Scientist: The target is a DNA-binding MarR family transcriptional regulator from Micrococcales: MDNPPGAGASSPHYWYEDSDPRVDLLHALRRFRRADQRMRRRMSSDMDLNATDVEALRHIIAHNAAGASVTARELATHLDISTASTAKLLNRLSESGHVQRHPHPDDRRSVIVTATGHAHAEIREWLTDMHQRMLEIAHGVPEESRQAVTDFLESMTDCLDPEVVDDTPDP

The starting design is an 85-residue minibinder: SMSLEELLYNFRILVFFAGDPADFARSISGGSLPDRFIDATIRFLERVRDALEKSDMDEREKELYLSEINSILRDLKKLREERRQ

In silico complex, binder last:
């Protein structure tokens, strides 16, 4: 016979063996978030980078994957740090092999920054497999349920980022 | 020019690090940089889409990629129009 947890002076609480499906949604989201965080740390492990370095590298990689260039000045503006701090950051990233600097083709005083690829064949194949499996999982959600799943995730996102939420009741 | 394999690799890198590219573009500070990212990403994704459509990739697998790419393109083009106003 199970006893309620030590609730003290508050109302009695009963044990859930199998759950309220609504609570299951919250638990599943939290497990996914933690799994995603662990995955990203595994990909970033051993870099010995501070938070600003990681954000800089993420920014450079995303632009370069799309075929866009980023100058050192633009990076400093985005990161809201001084030109001197940006130079030190880029030196660290260059010395660790994560970035390269190139003369700007139209302004030789400007420097564009590119991310170097350090993916081994195994890592490249892993990323391909992961992305393909995620696509298959998304397409496996029953059609009638897809909007509900999307709405749940977007509502949780809005909860975390309240500045993007309009006060009006529109969707 | 880049092979389909390299285009798809860059596409996977983009979504892995940017997440949702339109949301990522909204987070970019400074001058013309967000608009350059948006324009470059649209051009890049159109190249990936064109390469996929011409390829001999399995049709079901191709449809999965095209569905994701077209969704991202729609959101980026909408964001571009909003910013030009």
């Amino acid at each position: 016979m199970d006893n309620p947890p030590g609730a003290g002076a508050s109302s009695p609480h009963y044990w859930y063996e199998d759950s309220d499906p609504r609570v299951d949604l919250l638990h599943a989201l939290r497990r996914f978030r933690r799994a995603d965080q662990r995955m990203r740390r595994r990909m970033s492990s051993d870099m010995d980078l501070n938070a600003t370095d990681v954000e800089a590298l993420r920014h450079i990689i995303a632009h370069n994957a799309a075929g866009a260039s980023v100058t050192a000045r633009e990076l400093a503006t985005h990161l809201d740090i001084s030109t001197a701090s940006t130079a030190k950051l880029l030196n660290r990233l260059s010395e660790s092999g994560h970035v390269q600097r190139h003369p700007h083709p139209d302004d030789r005083r400007s420097v564009i920054v590119t991310a170097t690829g350090h993916a081994h064949a195994e890592i490249r194949e892993w990323l391909t497999d992961m992305h393909q499996r995620m696509l298959e999982i998304a397409h496996g959600v029953p059609e009638e349920s897809r909007q509900a799943v999307t709405d749940f995730l977007e509502s949780m996102t809005d909860c975390l980022d309240p500045e993007v939420v309009d006060d009006t009741p529109d969707p | 020019s880049m092979s389909l394999e390299e285009l798809l690799y860059n596409f996977r890198i983009l979504v892995f690090f940017a997440g949702d590219p339109a949301d990522f573009a909204r987070s970019i500070s400074g001058g013309s940089l967000p608009d350059r990212f948006i324009d470059a990403t649209i051009r890049f994704l159109e190249r990936v889409r064109d390469a996929l459509e011409k390829s001999d990739m399995d049709e079901r697998e191709k449809e999965l990629y095209l569905s994701e790419i077209n969704s991202i393109l729609r959101d980026l083009k909408k964001l571009r129009e909003e910013r030009r106003q």

How does it sit?

Colleague: Binder helix 1 lies against target helices bearing Ala62, Arg124 and His131. Helices 2 and 3 cover the target from Arg58 through a loop to Glu74, while helix 4 follows target His131 to His139. Every structure and outcome here reflects a computational model's picture of the interface rather than a measurement.

Scientist: The first round swaps binder Leu33, which rests on target His63 and Glu74. What does Leu33Met do?

Colleague: It is predicted to bind better and becomes the reference, the design that further swaps build on and are compared with. Met33 touches target His59 and Glu74, and binder Phe17 gains packing against target Arg58. Branched leucine may fit this polar patch awkwardly.

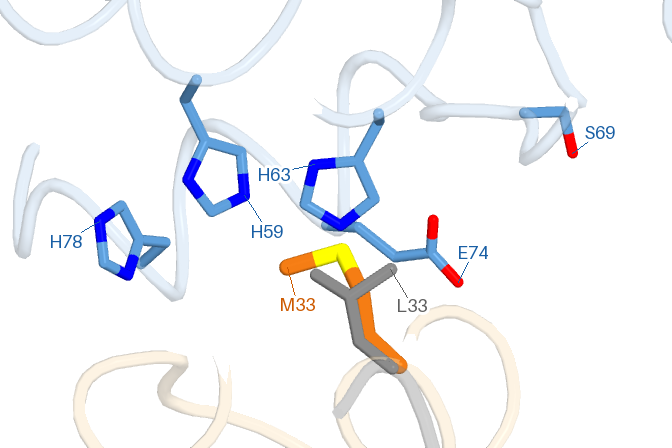
Leu33Met, with the old side chain gray, the new one orange, and target residues including His59, His63 and Glu74 blue. Each close-up shows one of several predicted models, with close polar atoms joined by dashes; the text counts only contacts that most of the models share.

Scientist: What about Leu14Lys, Gly30Glu and Leu64Lys together? Leu14 grazes target Ala62, Ala65 and Ala66, Gly30 brushes target Thr77, and Leu64 meets target His139.

Colleague: Computed binding drops sharply, so the reference stays. No reliable placement emerges. A charge facing those alanines could be costly, but no single swap can be blamed.

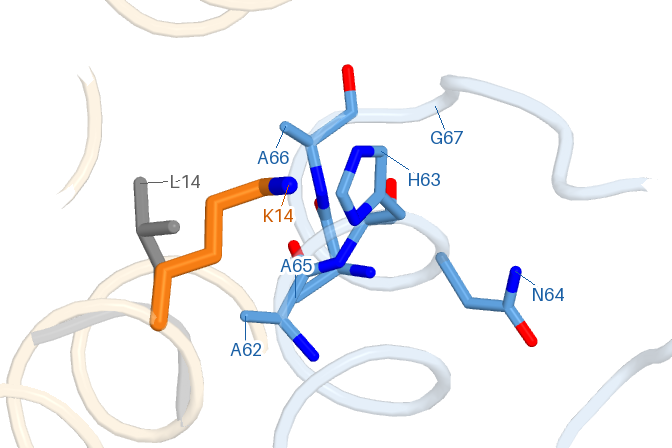
Leu14Lys overlaid on the earlier design's pose, near target Ala62, Ala65 and Ala66.

Scientist: Next come Tyr9Asn, Phe44Leu and Glu61Ile. Tyr9 lies against target His120 and Arg124, hydrogen-bonding to the His120 backbone. Phe44 touches target Ala66, and Glu61 hydrogen-bonds to target Gln132.

Colleague: The calculation favors this set, and all three enter the reference. Asn9 keeps the Arg124 contact, Leu44 skims target Ala65 and Ala66, and Ile61 rests on Gln132. Binder Ile13, Leu14 and Phe16 gain target Arg124, Ala66 and Ile123 respectively, though losses include binder Glu6's salt bridge to Arg124. Helix 1 may settle more snugly, but the credit belongs to the group.

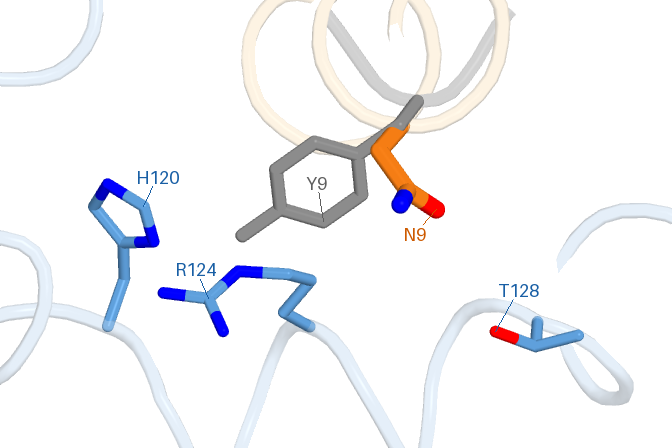
Tyr9Asn with target His120, Arg124 and Thr128.

Scientist: Binder Met33 now sits against target His63 and Glu74. How does Met33His fare?

Colleague: It scores about level with the reference, so methionine stays. His33 touches target His59 and Glu74 and hydrogen-bonds to His63, perhaps an even trade for methionine's packing.

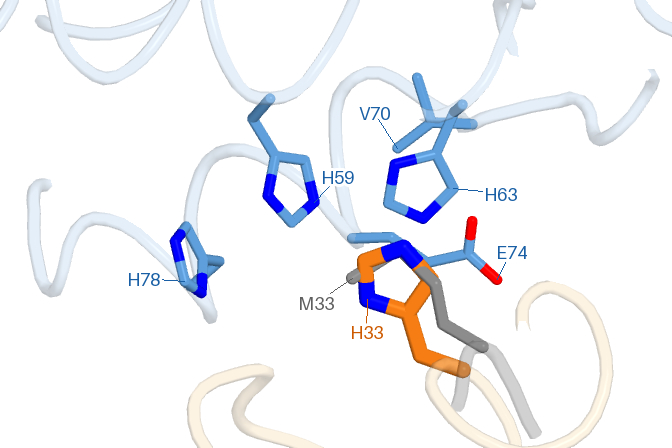
Met33His with target His59, His63 and Glu74.

Scientist: And Asn9Glu, Ile13His and Ala40Val? On the target, Asn9 touches Arg124, Ile13 meets Ala65, His120 and Arg124, and Ala40 faces Ala66 and Ala68.

Colleague: That combination is predicted to bind worse and is dropped. On the target, Glu9 forms a salt bridge with Arg124, His13 contacts His120, Ile123 and Leu127, and Val40 adds Gly67. Binder Leu14 loses target Ala62 and Ala66, which may outweigh the new charge pair.

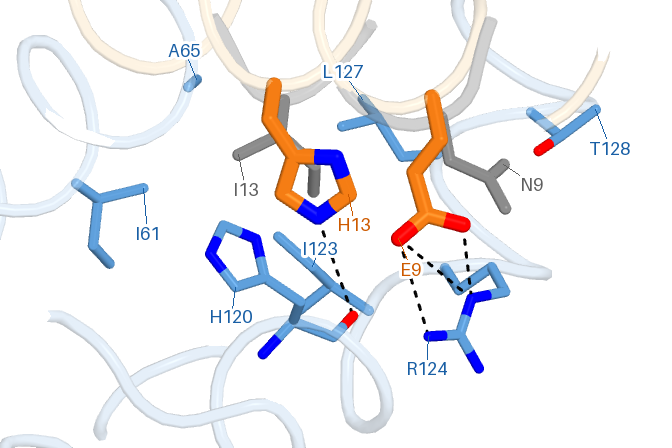
Ile13His and Asn9Glu with target His120, Ile123, Arg124 and Leu127.

Scientist: Another round combines Ile13Met and Ala40Val, at those same sites, with Arg36Ser. Arg36 hydrogen-bonds to the target's Ser69 backbone and forms a salt bridge with its Glu74.

Colleague: It scores far below the reference. Met13 lacks the target Ala65 contact, Val40 rests only on target Gly67, and Ser36 has no lasting partner. Losing arginine's polar anchor is a plausible cause, though it is not isolated.

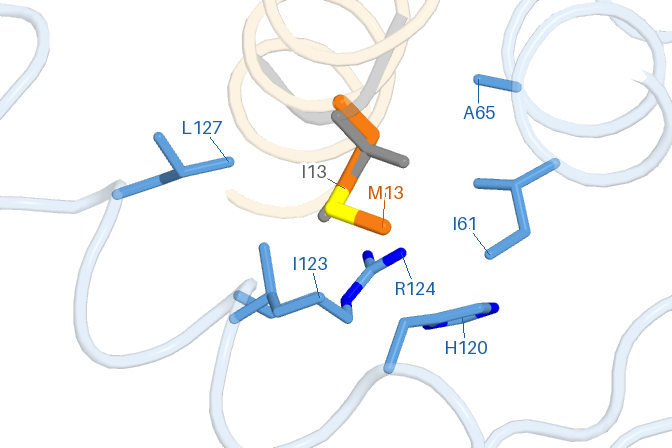
Ile13Met with target Ala65, His120 and Arg124.

Scientist: What of Arg12Ile alone? In helix 1, Arg12 stretches across target Leu127, Thr128 and His131.

Colleague: Computed binding goes down, so arginine stays. Ile12 touches the same residues, but its neighbors shift: binder Phe11 loses target His131, and binder Phe16 trades target Ile123 for Met130 and a backbone hydrogen bond to Arg40. A long side chain with a charged tip may suit this partly polar surface better.

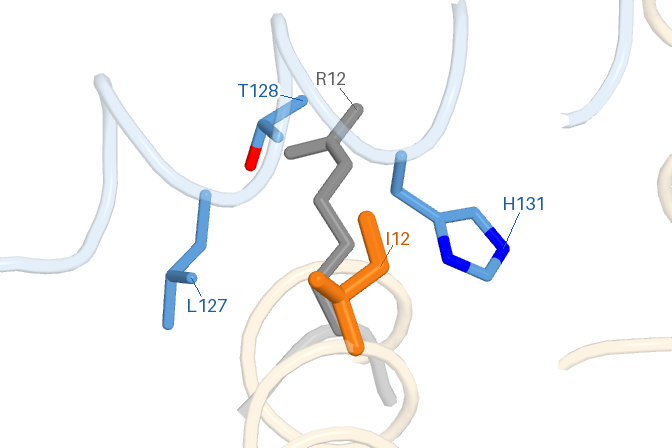
Arg12Ile with target Leu127, Thr128 and His131.

Scientist: Suppose that position takes Arg12Lys, alongside Asn10Leu and Glu68Lys. Asn10 grazes target Ala65, while Glu68 hydrogen-bonds to target His131 and leans on Leu135.

Colleague: The calculation strongly disfavors it. With no trustworthy pose, contacts cannot say why. Reversing the charge at binder position 68 is one possibility.

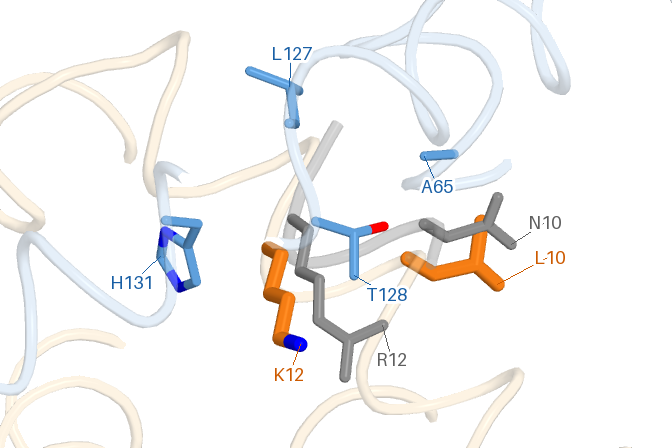
Arg12Lys and Asn10Leu with target Ala65, Leu127, Thr128 and His131.

Scientist: Then Met33Gly, Thr41Ser and Ser67Ala? Met33 contacts target His63 and Glu74, while Thr41 and Ser67 only brush target Ala66 and His139 respectively.

Colleague: Predicted binding is essentially unchanged, and the reference stands. Gly33 and Ala67 make no persistent contact, and Ser41 still skims Ala66. Methionine seems dispensable, although gains such as binder Arg12's hydrogen bond to target Thr128 could mask a cost.

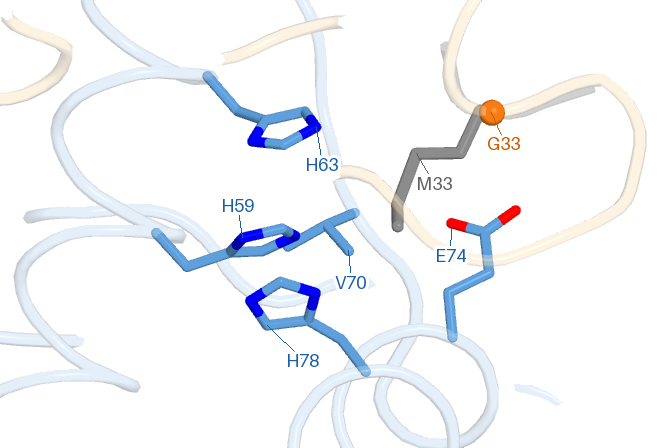
Met33Gly with target His59, His63 and Glu74.

Scientist: How about Met33Ser by itself, at that same patch of target His63 and Glu74?

Colleague: It scores about the same and is not kept. Ser33 hydrogen-bonds to His63 and touches Glu74. With such different residues tolerated, the first round's gain may owe more to removing leucine than to adding methionine.

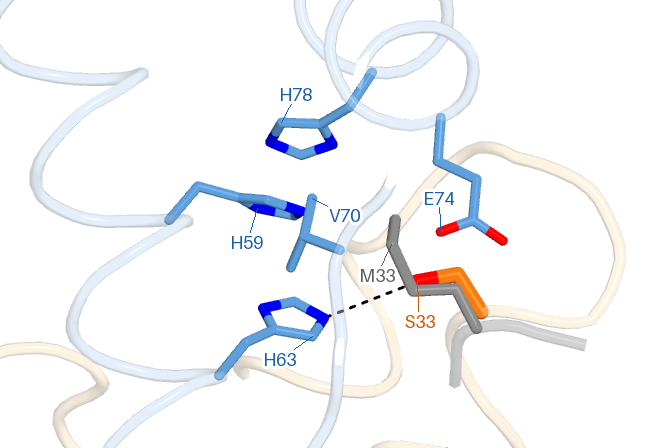
Met33Ser with target His59, His63 and Glu74.

Scientist: Now take Phe24Tyr, Ser29Pro and Ile61Lys. Phe24, in helix 2, covers target Arg58, His59, Ala62 and His63. Loop residue Ser29 grazes target Thr77 and His78, and Ile61 touches target Gln132.

Colleague: This variant scores below the reference. Tyr24 hydrogen-bonds to target His59 and His63, Pro29 settles against Thr77 and His78, and Lys61 retains Gln132. Those contacts don't explain the decline.

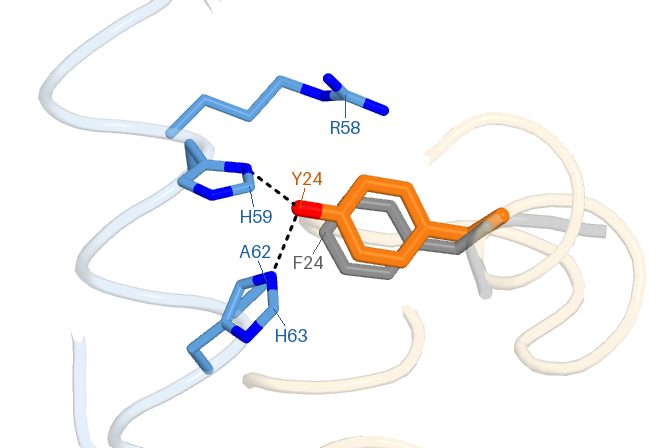
Phe24Tyr with target Arg58, His59, Ala62 and His63.

Scientist: What happens with Phe11Tyr, Leu14Met and Arg36Lys? On the target, Phe11 meets His131, Leu14 covers Ala62 and Ala66, and Arg36 holds Ser69 and Glu74.

Colleague: It is predicted to bind far worse. Tyr11 keeps His131 and Lys36 keeps both polar links, but Met14 only skims the target alanines. Looser packing there may contribute, though these conservative swaps cannot be separated.

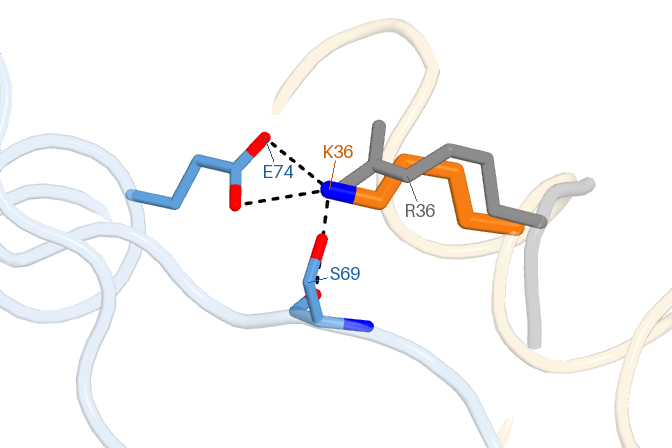
Arg36Lys with target Ser69 and Glu74.

Scientist: Back at binder Arg12, lying over target Leu127, Thr128 and His131, what does Arg12Met give?

Colleague: It is disfavored by the calculation. Met12 loses Leu127, and binder Phe11 and Phe16 lose target His131 and Ile123, as they do with isoleucine. Both nonpolar replacements fall short, suggesting that arginine's charged end matters.

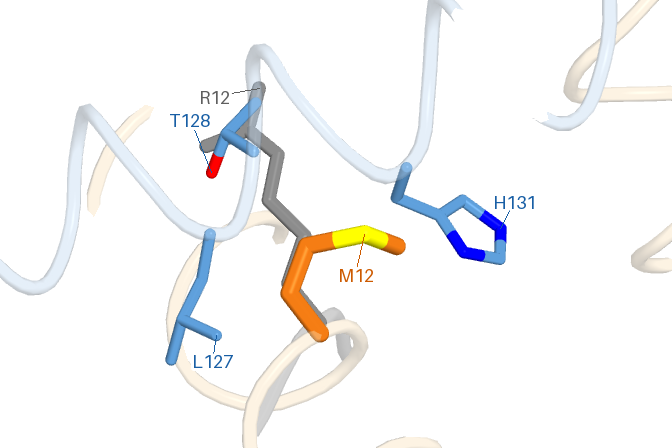
Arg12Met with target Leu127, Thr128 and His131.

Scientist: And Thr41Ile, in helix 3? Thr41 makes only glancing contact with target Ala66.

Colleague: Computed binding falls. Ile41 still just brushes Ala66, while binder Leu14 loses that alanine, binder Met33 loses target His63, and binder Arg36 loses its hydrogen bond to target Ser69. The added bulk may displace its neighbors.

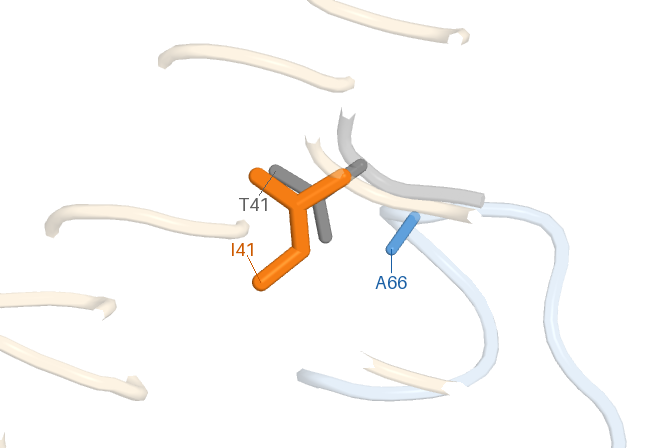
Thr41Ile with target Ala66.

Scientist: Consider Phe24Thr, Ser32Lys and Ser67Met. Phe24 spans target Arg58, His59, Ala62 and His63, and the serines lightly touch target Glu74 and His139 respectively.

Colleague: The set scores far below the reference. None of the new side chains holds a stable target contact. Threonine is probably too small to replace the ring, though the other swaps may contribute.

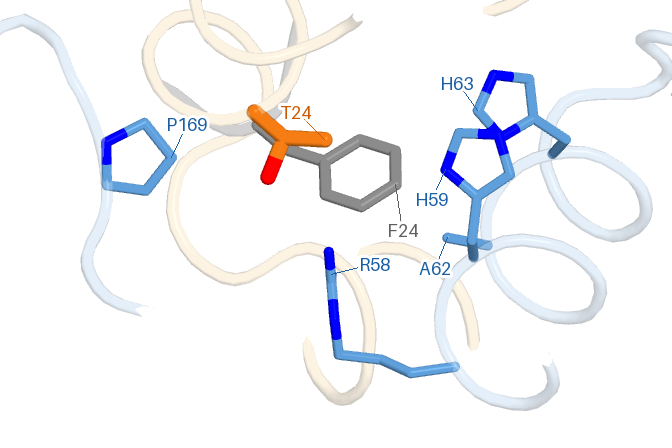
Phe24Thr with target Arg58, His59, Ala62 and His63.

Scientist: What about Ile13Trp, Arg36His and Glu68Ser? On the target, Ile13 sits among Ala65, His120 and Arg124, Arg36 links to Ser69 and Glu74, and Glu68 engages His131 and Leu135.

Colleague: Computed binding goes down steeply, and the binder's placement is uncertain. Tryptophan might crowd its site while the shorter residues give up polar links, but that is conjecture.

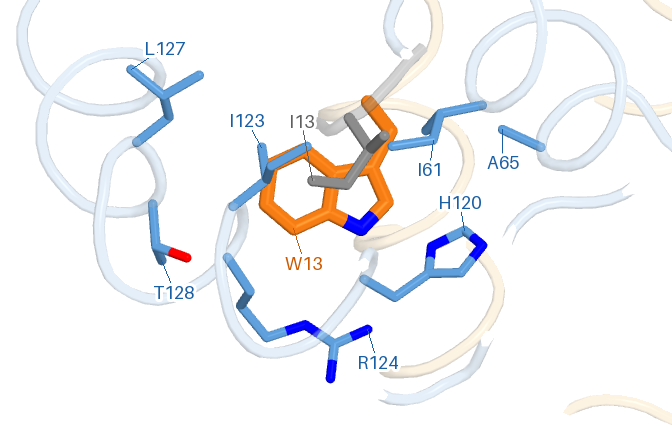
Ile13Trp with target Ala65, His120, Ile123 and Arg124.

Scientist: Which design comes out best overall?

Colleague: The one carrying Leu33Met, Tyr9Asn, Phe44Leu and Glu61Ile, which is predicted to bind far better than the start and has a confidently modelled interface: SMSLEELLNNFRILVFFAGDPADFARSISGGSMPDRFIDATIRLLERVRDALEKSDMDERIKELYLSEINSILRDLKKLREERRQ

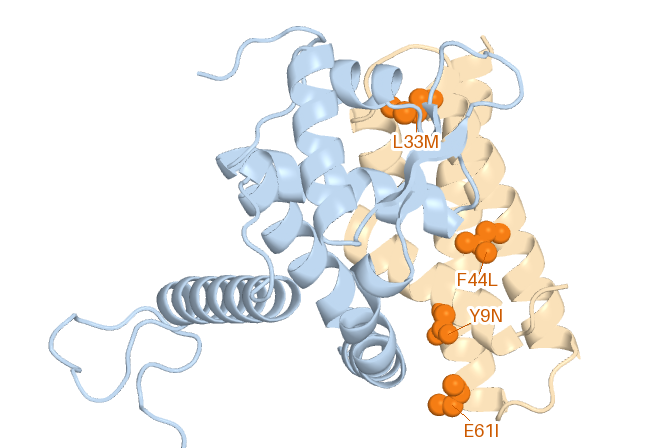
The whole final complex, with the target pale blue, the binder pale orange, and side chains that differ from the start as orange spheres.

Scientist: So what does this target want from a binder?

Colleague: The predictions favor a nonpolar center: binder Ile13 and Leu14 against the target's alanine-rich helix, and aromatic rings at binder Phe16, Phe17 and Phe24, the last covering target Arg58, His59, Ala62 and His63. Around it, they favor keeping binder Arg12 over target Thr128 and His131, binder Arg36 paired with target Glu74, and binder Glu68 bonded to target His131. Among these, only Arg12 is tested by single swaps.

Binder Asn9, Leu44 and Ile61 are favored as a group, and position 33 accepts methionine, histidine or serine. The calculation disfavors isoleucine or methionine at binder position 12 and isoleucine at 41. Combined swaps also caution, less directly, against replacing Ile13 or Leu14, shrinking Phe24, or altering Arg36 or Glu68. An added hydrogen bond or salt bridge does not guarantee better predicted binding.